# Side-chain requirements of a minibinder against a Bacillaceae N-acetyltransferase domain

A lone tryptophan, set in a helix among leucines and threonines, was the most distinctive residue of the site examined here. The site belonged to an N-acetyltransferase domain-containing protein from Bacillaceae, and its partner was a 72-residue minibinder. All structures were modelled, so every effect on binding is a prediction rather than a measurement.

Target sequence: MLNIVPASNYDATTVETFFGDHWTSQTNRHELLTHGRFIEINGDRKGFYAIVPKEKGIGQLRTLYFTEQLQASLLLSLIDWIKDEAAENGYQQLMVFSHRLSTDTLFETWGFEKITGKPPISVDKPSEEGEWWMTSVTSSTNVDKTP

Starting binder sequence: SEEEAERILRILFFGLGLMDPPEPSGQYGDDPEFVRELVAVLKRVDKPEYRKIIAFLEKLADALEEAEAAAQ

Modelled complex:
Amino acid sequence: MLNIVPASNYDATTVETFFGDHWTSQTNRHELLTHGRFIEINGDRKGFYAIVPKEKGIGQLRTLYFTEQLQASLLLSLIDWIKDEAAENGYQQLMVFSHRLSTDTLFETWGFEKITGKPPISVDKPSEEGEWWMTSVTSSTNVDKTP
Amino acid sequence: SEEEAERILRILFFGLGLMDPPEPSGQYGDDPEFVRELVAVLKRVDKPEYRKIIAFLEKLADALEEAEAAAQ
Repeated sequence: MLNIVPASNYDATTVETFFGDHWTSQTNRHELLTHGRFIEINGDRKGFYAIVPKEKGIGQLRTLYFTEQLQASLLLSLIDWIKDEAAENGYQQLMVFSHRLSTDTLFETWGFEKITGKPPISVDKPSEEGEWWMTSVTSSTNVDKTP
Repeated sequence: SEEEAERILRILFFGLGLMDPPEPSGQYGDDPEFVRELVAVLKRVDKPEYRKIIAFLEKLADALEEAEAAAQ
């Protein structure tokens, strides 16, 4: 059974232990404690992500981390589930930073589009290498009129 | 084999973890020939749950080959 559980339900040490050696390399760790979510499968924490609220209904997806115990066949569904969860929480769009060709390809496969110019909001880049990607998470086709 | 393919996929996707800031890890997925072989194995299995994974891996192999050609 897959569940998405707010990290704020757990003590900070639980989050730190899950990341292990990677915890000290995370920036803005308060955001992870506040806005993080665990991906739990059969009660076991198998993954983590955070959606940090930004302006204009945009959420920044950051610190997407999967353990090696996560089944590869589930990875593709998890991004869809993250997008659904974001939509349920009222986000209109997700932004993600990608700095590797493999993650570029991953997000493109899930319908993210590369931002080739200035992002629509002011966001700090996690590194000098890489680019922002964005997708809509509400499929609202508010065609205001049906004439 | 399917079991071997699944094990390799888990290792590959583990290496795709998106840490912030970026990490210098991720040794898997850097070799387009390896990715092409994995695609061939998965296509032979021909299960619906592998369709998206195959599409992703084909795109990845294409991107890796293009990057290699550009790097010289």

Each design was made by substituting binder residues in the best sequence so far, termed the reference, and was compared with it.

## Helix 1 and the adjoining loop

With Glu6→Asp/Phe14→Gln/Leu18→Gly/Leu60→Glu engineered into it, the binder was predicted to be a looser partner for the target. Neither this design nor the starting one could be placed reliably on the target, so no contacts explained the cost of replacing three hydrophobic side chains and shortening an acidic one. The starting sequence remained the reference.

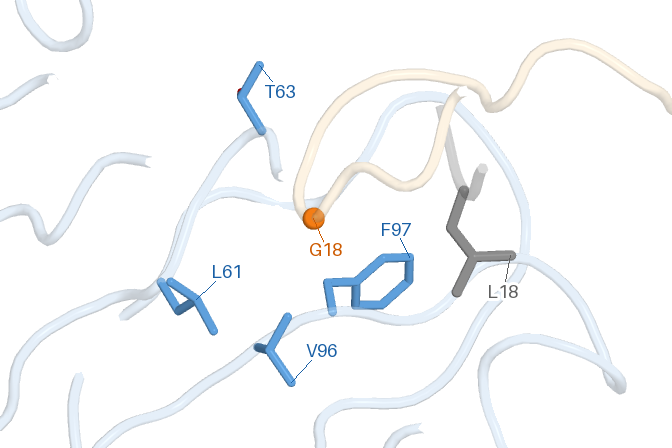
Leu18→Gly near target Leu61, Thr63, Val96 and Phe97, with the old binder laid onto the new pose, the old side chain in gray, the new residue in orange and the target residues in blue. The close-ups each come from a single predicted structure, whose polar contacts are dashed; the text counts only contacts that most of the models share.

The design Ile8→Lys/Phe13→Leu/Pro21→Tyr was classified as enhancing predicted affinity. A defined binding mode emerged, in which Leu13 of binder helix 1 rested against target Ala72, Leu75 and Leu76. Binder Tyr21, in the following loop, only grazed target Glu68, and binder Lys8 had no consistent partner. Leucine may have fitted the aliphatic patch better than the bulkier phenylalanine, although its effect was not isolated. All three substitutions entered the reference.

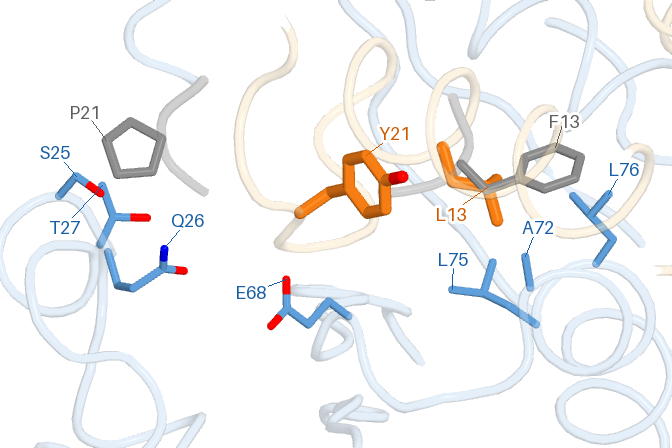
Phe13→Leu/Pro21→Tyr with target Ser25, Gln26, Glu68, Ala72, Leu75 and Leu76.

As far as predicted binding went, Leu9→Phe/Arg10→Asn/Asp20→Gln was about neutral. Binder position 9 moved from target Ser73 to Gln71, Ala72 and Leu75, and Asn10 hydrogen-bonded to the backbone of target Glu68, a residue the arginine had only brushed. Binder Gln20 kept a backbone bond with target Phe66 but exchanged the one with Glu68 for one to His22. Losses elsewhere may have offset the gains, since binder Leu13 left target Ala72 and Leu75. The reference was kept.

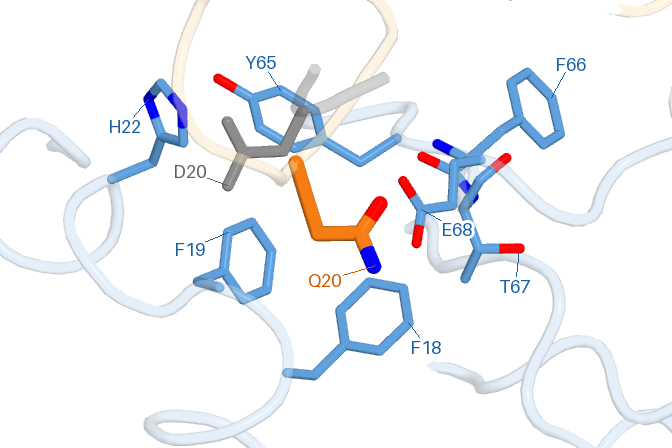
Asp20→Gln with target Phe18, His22, Tyr65, Phe66 and Glu68, the old binder laid onto the new pose.

## The loop and its flanking helices

In essence, Leu9→Trp/Arg10→Met/Pro22→Lys/Phe56→Ser pushed predicted binding sharply downward. In the reference, Phe56 of binder helix 3 lay against target Thr105, Leu106, Thr109 and Trp110, while binder Leu9 and Pro22 met target Ser73 and Glu68, respectively. The variant had no dependable placement and was discarded. Serine was probably too small and polar to cover the surface beside the target tryptophan, though the other substitutions could have contributed.

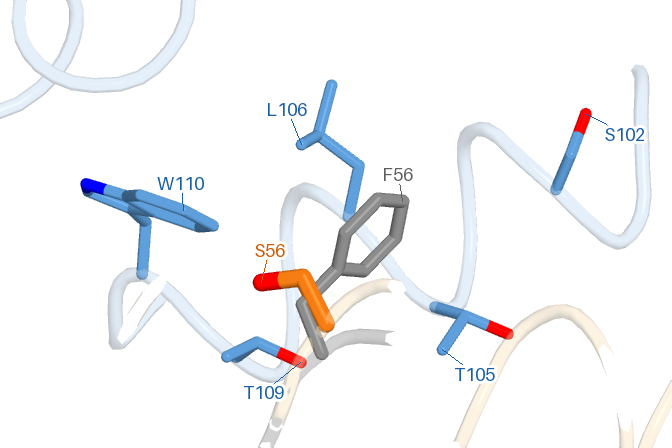
Phe56→Ser with target Thr105, Leu106, Thr109 and Trp110, the variant laid onto the earlier pose.

Given Glu6→Asn/Leu9→Gln/Leu18→Asp, the binder was expected to bind the target far worse. Its Glu6 had hydrogen-bonded to the backbone of target Ala72, and its Leu18 had contacted target Leu64 while pairing backbones with Phe66. No clear binding mode remained. Burying a charged aspartate against a leucine would plausibly be costly, but that could not be separated from the changes in helix 1. The reference stood.

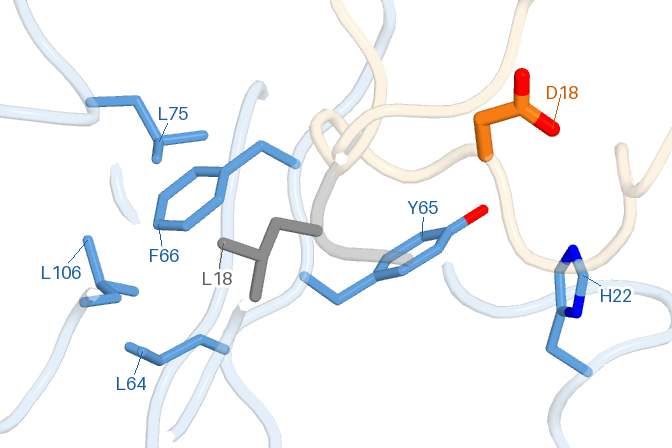
Leu18→Asp with target Leu64, Tyr65 and Phe66, the variant laid onto the earlier pose.

In the Tyr21→His/Pro22→Met/Lys59→Tyr variant, the binder's modelled hold on the target was weaker. The old contacts were modest: binder Pro22 leaned on target Glu68, which binder Tyr21 just reached, and binder Lys59 skimmed target Thr105 and Thr109. They did not explain why the placement became uncertain, although removing a proline may have loosened the loop. The design was set aside.

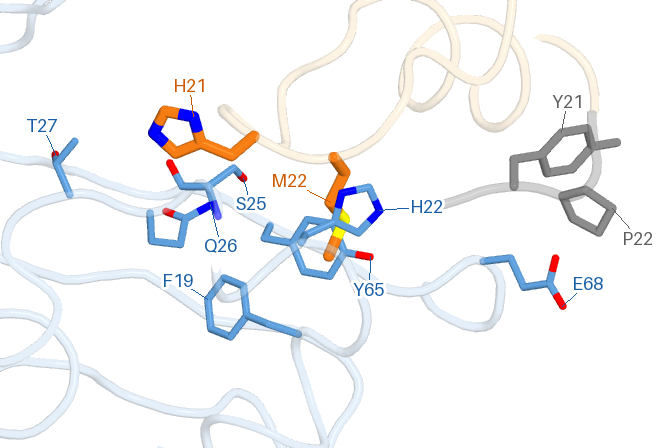
Tyr21→His/Pro22→Met with target His22, Gln26, Tyr65 and Glu68, the variant laid onto the earlier pose.

Introducing Leu16→Phe/Lys52→Ser/Phe56→Gln made the binder a looser predicted partner. Binder Leu16 had adjoined target Ser102, and binder Lys52 had formed a salt bridge with target Asp80 while lying along Thr109 and Trp110. The substitutions in helix 3 removed both that charge and the neighbouring aromatic ring, which may be why no convincing complex was obtained. None of the three was retained.

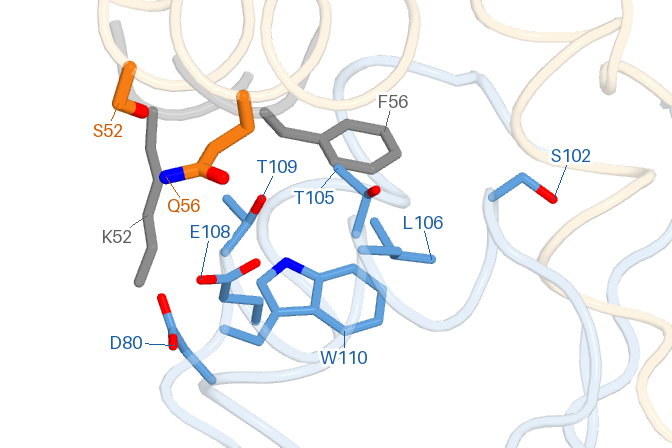
Lys52→Ser/Phe56→Gln with target Asp80, Thr105, Leu106, Thr109 and Trp110.

The computed classification of Glu6→Asp/Gly17→Ala/Leu18→Glu/Phe56→Leu was affinity-reducing. Binder Gly17 had made only glancing contact with target Leu64 and Arg100, and the variant's contacts could not be established. Keeping position 56 hydrophobic was insufficient in this combination, perhaps because the ring mattered, or because binder position 18 had again become acidic. The reference was unchanged.

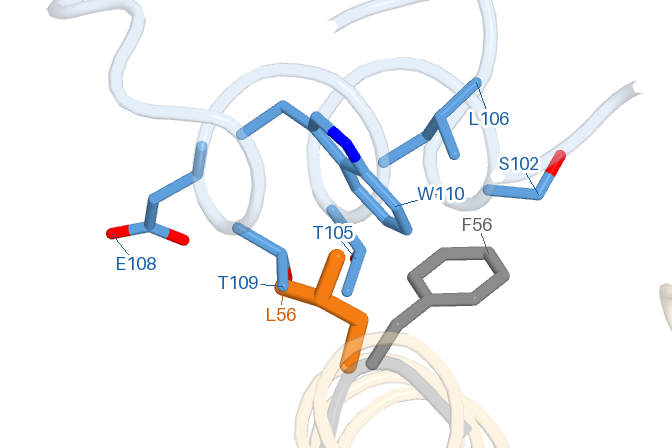
Phe56→Leu with target Thr105, Leu106, Thr109 and Trp110, the variant laid onto the earlier pose.

For binding to the target, Leu9→Ile/Leu18→Lys/Tyr21→Arg/Phe56→Arg was predicted to be severely detrimental. Positive charges replaced the hydrophobic groups that had faced target Leu64 and the Trp110 patch, and the binder again lacked a reliable orientation. Designs with either charge at binder position 18 had now fared poorly, consistent with a preference for a nonpolar residue there. This design was also dropped.

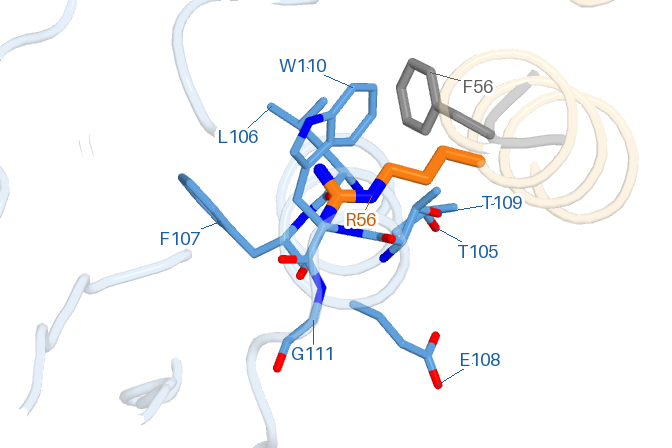
Phe56→Arg with target Thr105, Leu106, Glu108, Thr109 and Trp110, the variant laid onto the earlier pose.

## The surface from target Tyr65 to Leu76

Taken together, Leu12→Phe/Met19→Asn/Ser25→Trp/Ile53→Phe pushed predicted binding sharply upward. Binder Met19 had lain among target Thr67, Glu68, Leu70, Ala72 and Leu75, whereas Asn19 lightly touched target Gln26, Thr63 and His99. Binder Trp25 reached target His22 and Tyr65, where serine had made no lasting contact. Binder Phe53 met target Leu76 as isoleucine had, and position 12 still had no steady partner.

The binder also shifted, bringing its Leu9, Arg10 and Leu13 onto target Leu76, Glu68 and Leu70, respectively, while its Leu18 lost the backbone bond with target Phe66. The gain may have reflected this reseating more than any one side chain. The design became the reference.

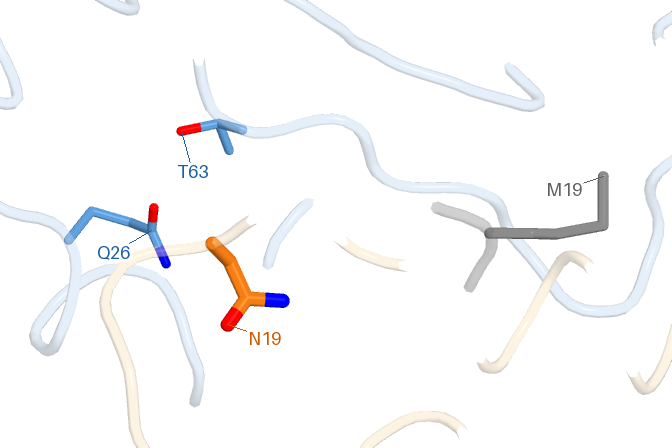
Met19→Asn with target Gln26 and Thr63, the old binder laid onto the new pose.

When given Glu6→Asp/Leu9→Val/Leu13→Ile/Asp30→Gln, the binder was predicted to bind less well. Its Glu6 had hydrogen-bonded to the backbone of target Ala72 and Ser73 and to the Ser73 hydroxyl, but the shorter aspartate scarcely reached target Gln71. Binder Val9 met target Ala72 in place of Ser73 and Leu76, and binder Ile13 met target Phe66 and Leu75 in place of Leu70 and Ala72. Binder position 30 lost its faint contact with target Arg100 and Ser102. Shorter or β-branched side chains apparently seated helix 1 less well, and the reference was kept.

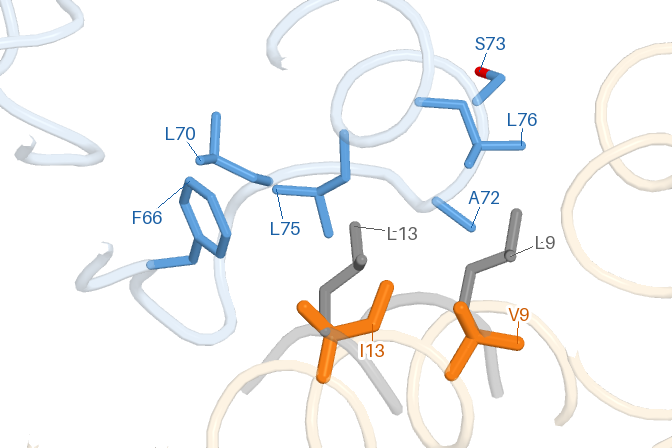
Leu9→Val/Leu13→Ile with target Phe66, Leu70, Ala72, Ser73, Leu75 and Leu76.

## The target helix bearing Trp110

In the Ser1→Gly/Trp25→Asn/Phe56→Tyr variant, the computed hold on the target was stronger. Binder Tyr56 preserved the ring's contacts with target Thr105, Leu106, Thr109 and Trp110 and added a hydrogen bond to the backbone of target Ser102. Binder Asn25 retained target Tyr65 but not His22, and position 1 remained without a partner. Elsewhere, the backbone of binder Tyr21 gained a bond to target His99. The added hydroxyl was a plausible, though not isolated, source of the improvement, and all three substitutions were carried forward.

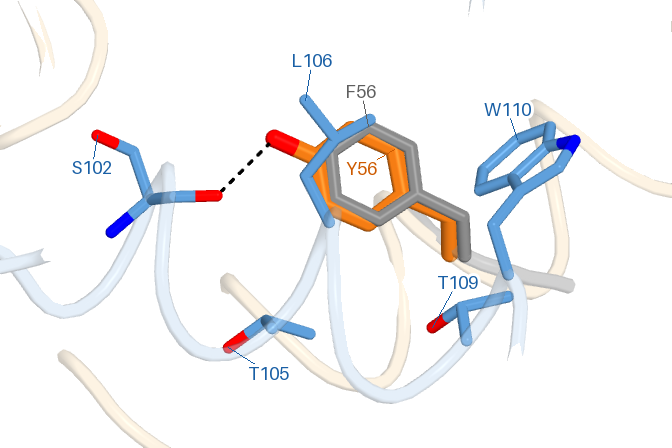
Phe56→Tyr with target Ser102, Thr105, Leu106, Thr109 and Trp110.

With Ile11→Arg/Ala55→Glu/Tyr56→Phe built in, the binder was modelled as a looser partner. Its Phe56 covered the same patch without the bond to target Ser102, its Glu55 only brushed target Thr109, and its position 11 engaged the target in neither form. Binder Lys59 and Ala63 also lost their packing against target Thr105 and Leu101, respectively. The reversal supported a role for the tyrosine hydroxyl, although two new charges accompanied it. The reference remained in place.

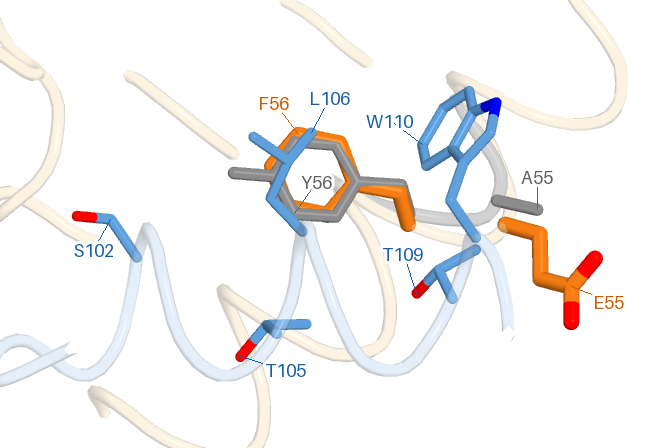
Ala55→Glu/Tyr56→Phe with target Ser102, Thr105, Thr109 and Trp110.

The design Leu13→Thr/Leu16→Val/Lys59→Glu was classified as greatly reducing predicted affinity. Binder Lys59 had rested on target Thr105 and formed a salt bridge with target Glu108, whereas glutamate put like charges together. Binder Thr13 kept target Phe66 but traded Leu70 and Ala72 for Leu75, and binder Val16 gave up packing against target Ser102 and Thr103 for a backbone bond to Arg100. The binder moved, shedding further helix 1 contacts. Repulsion and poorer packing probably acted together, and the design was rejected.

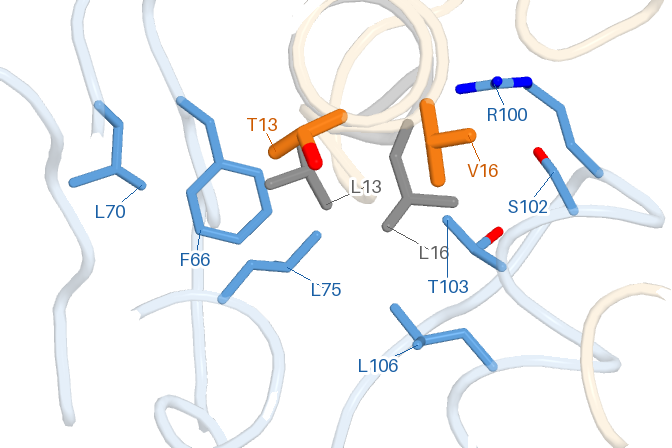
Leu13→Thr/Leu16→Val with target Phe66, Leu70, Leu75, Arg100, Ser102 and Thr103.

## The binder loop near target His99

As far as modelled binding was concerned, Leu13→Val/Phe14→Trp/Asn19→Ser was detrimental. Binder Trp14 covered target Thr67 and Glu68 as phenylalanine had, while binder Ser19 lost the backbone bond to target His99. Binder Val13 settled on target Phe66 and Leu75, like isoleucine and threonine before it, and binder Glu6 and Leu9 lost their respective holds on target Ser73 and Leu76. This recurrence suggested that β-branching at position 13 displaced helix 1. The substitutions were not adopted.

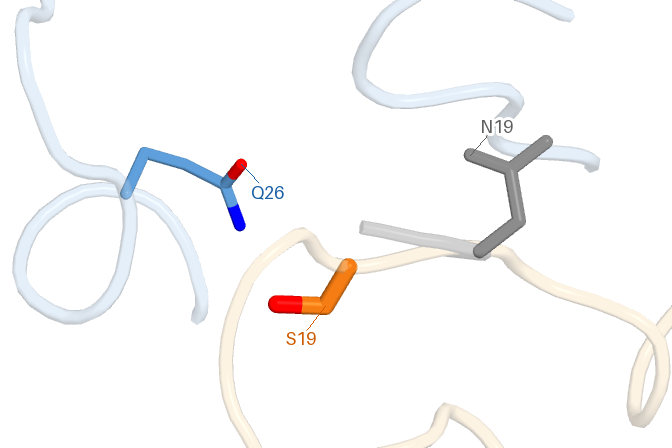
Asn19→Ser with target Gln26, the old binder laid onto the new pose.

In short, Asn19→Pro/Asp20→Asn/Tyr21→Pro/Pro24→Leu drove predicted binding steeply downward. Binder Asp20 had formed a salt bridge with target Arg62, binder Tyr21 had hydrogen-bonded to target Ser25 and His99, and binder Pro24 had lain against target Arg100. None of their replacements kept a steady contact, and binder Pro19 touched target Tyr65 instead of bonding to His99. Proline lacks an amide hydrogen and restricts the backbone, while asparagine lacks charge, so the loop probably lost both its shape and its polar anchors. The reference was retained.

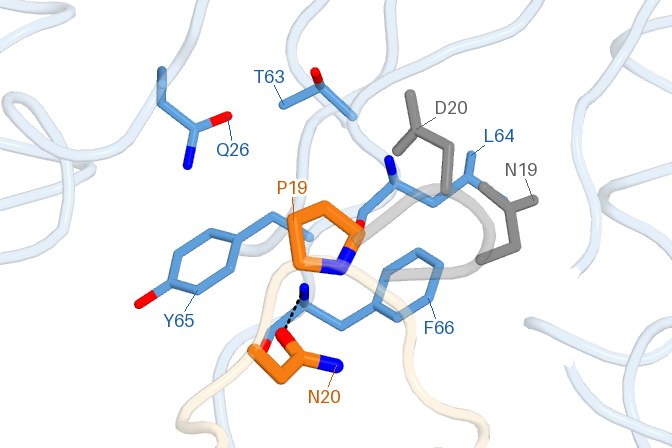
Asn19→Pro/Asp20→Asn with target Gln26, Thr63, Leu64, Tyr65 and Phe66, the old binder laid onto the new pose.

## The interface as a whole

The best design overall carried Ser1→Gly/Ile8→Lys/Leu12→Phe/Phe13→Leu/Met19→Asn/Pro21→Tyr/Ser25→Asn/Ile53→Phe/Phe56→Tyr. It was predicted to bind far better than the starting sequence, through a confidently modelled interface.

Final binder sequence: GEEEAERKLRIFLFGLGLNDYPEPNGQYGDDPEFVRELVAVLKRVDKPEYRKFIAYLEKLADALEEAEAAAQ

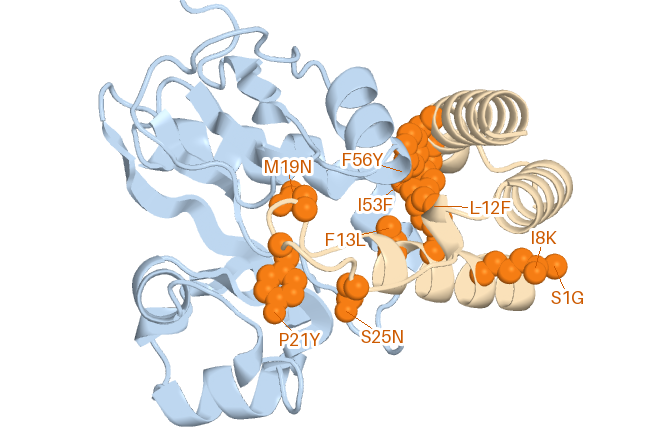
The whole final complex, with the target in pale blue, the binder in pale orange and the side chains that differ from the start as orange spheres.

Because substitutions were always made in groups, the preferences at single positions remained inferences. On binder helix 3, the predictions favored an aromatic residue at 56, preferably tyrosine, to cover the target's Trp110 patch and bond to its Ser102 backbone, with lysine at 59 opposite target Glu108. On helix 1, they favored the reach of glutamate at 6 and leucines at 9, 13 and 16. In the binder loop, they favored a nonpolar residue at 18, aspartate at 20 facing target Arg62, and asparagine at 19 and tyrosine at 21, whose backbones bonded to target His99. They disfavored designs with a non-aromatic residue at binder position 56, an acid at 59, β-branching at 13, a charge at 18, or prolines at 19 and 21.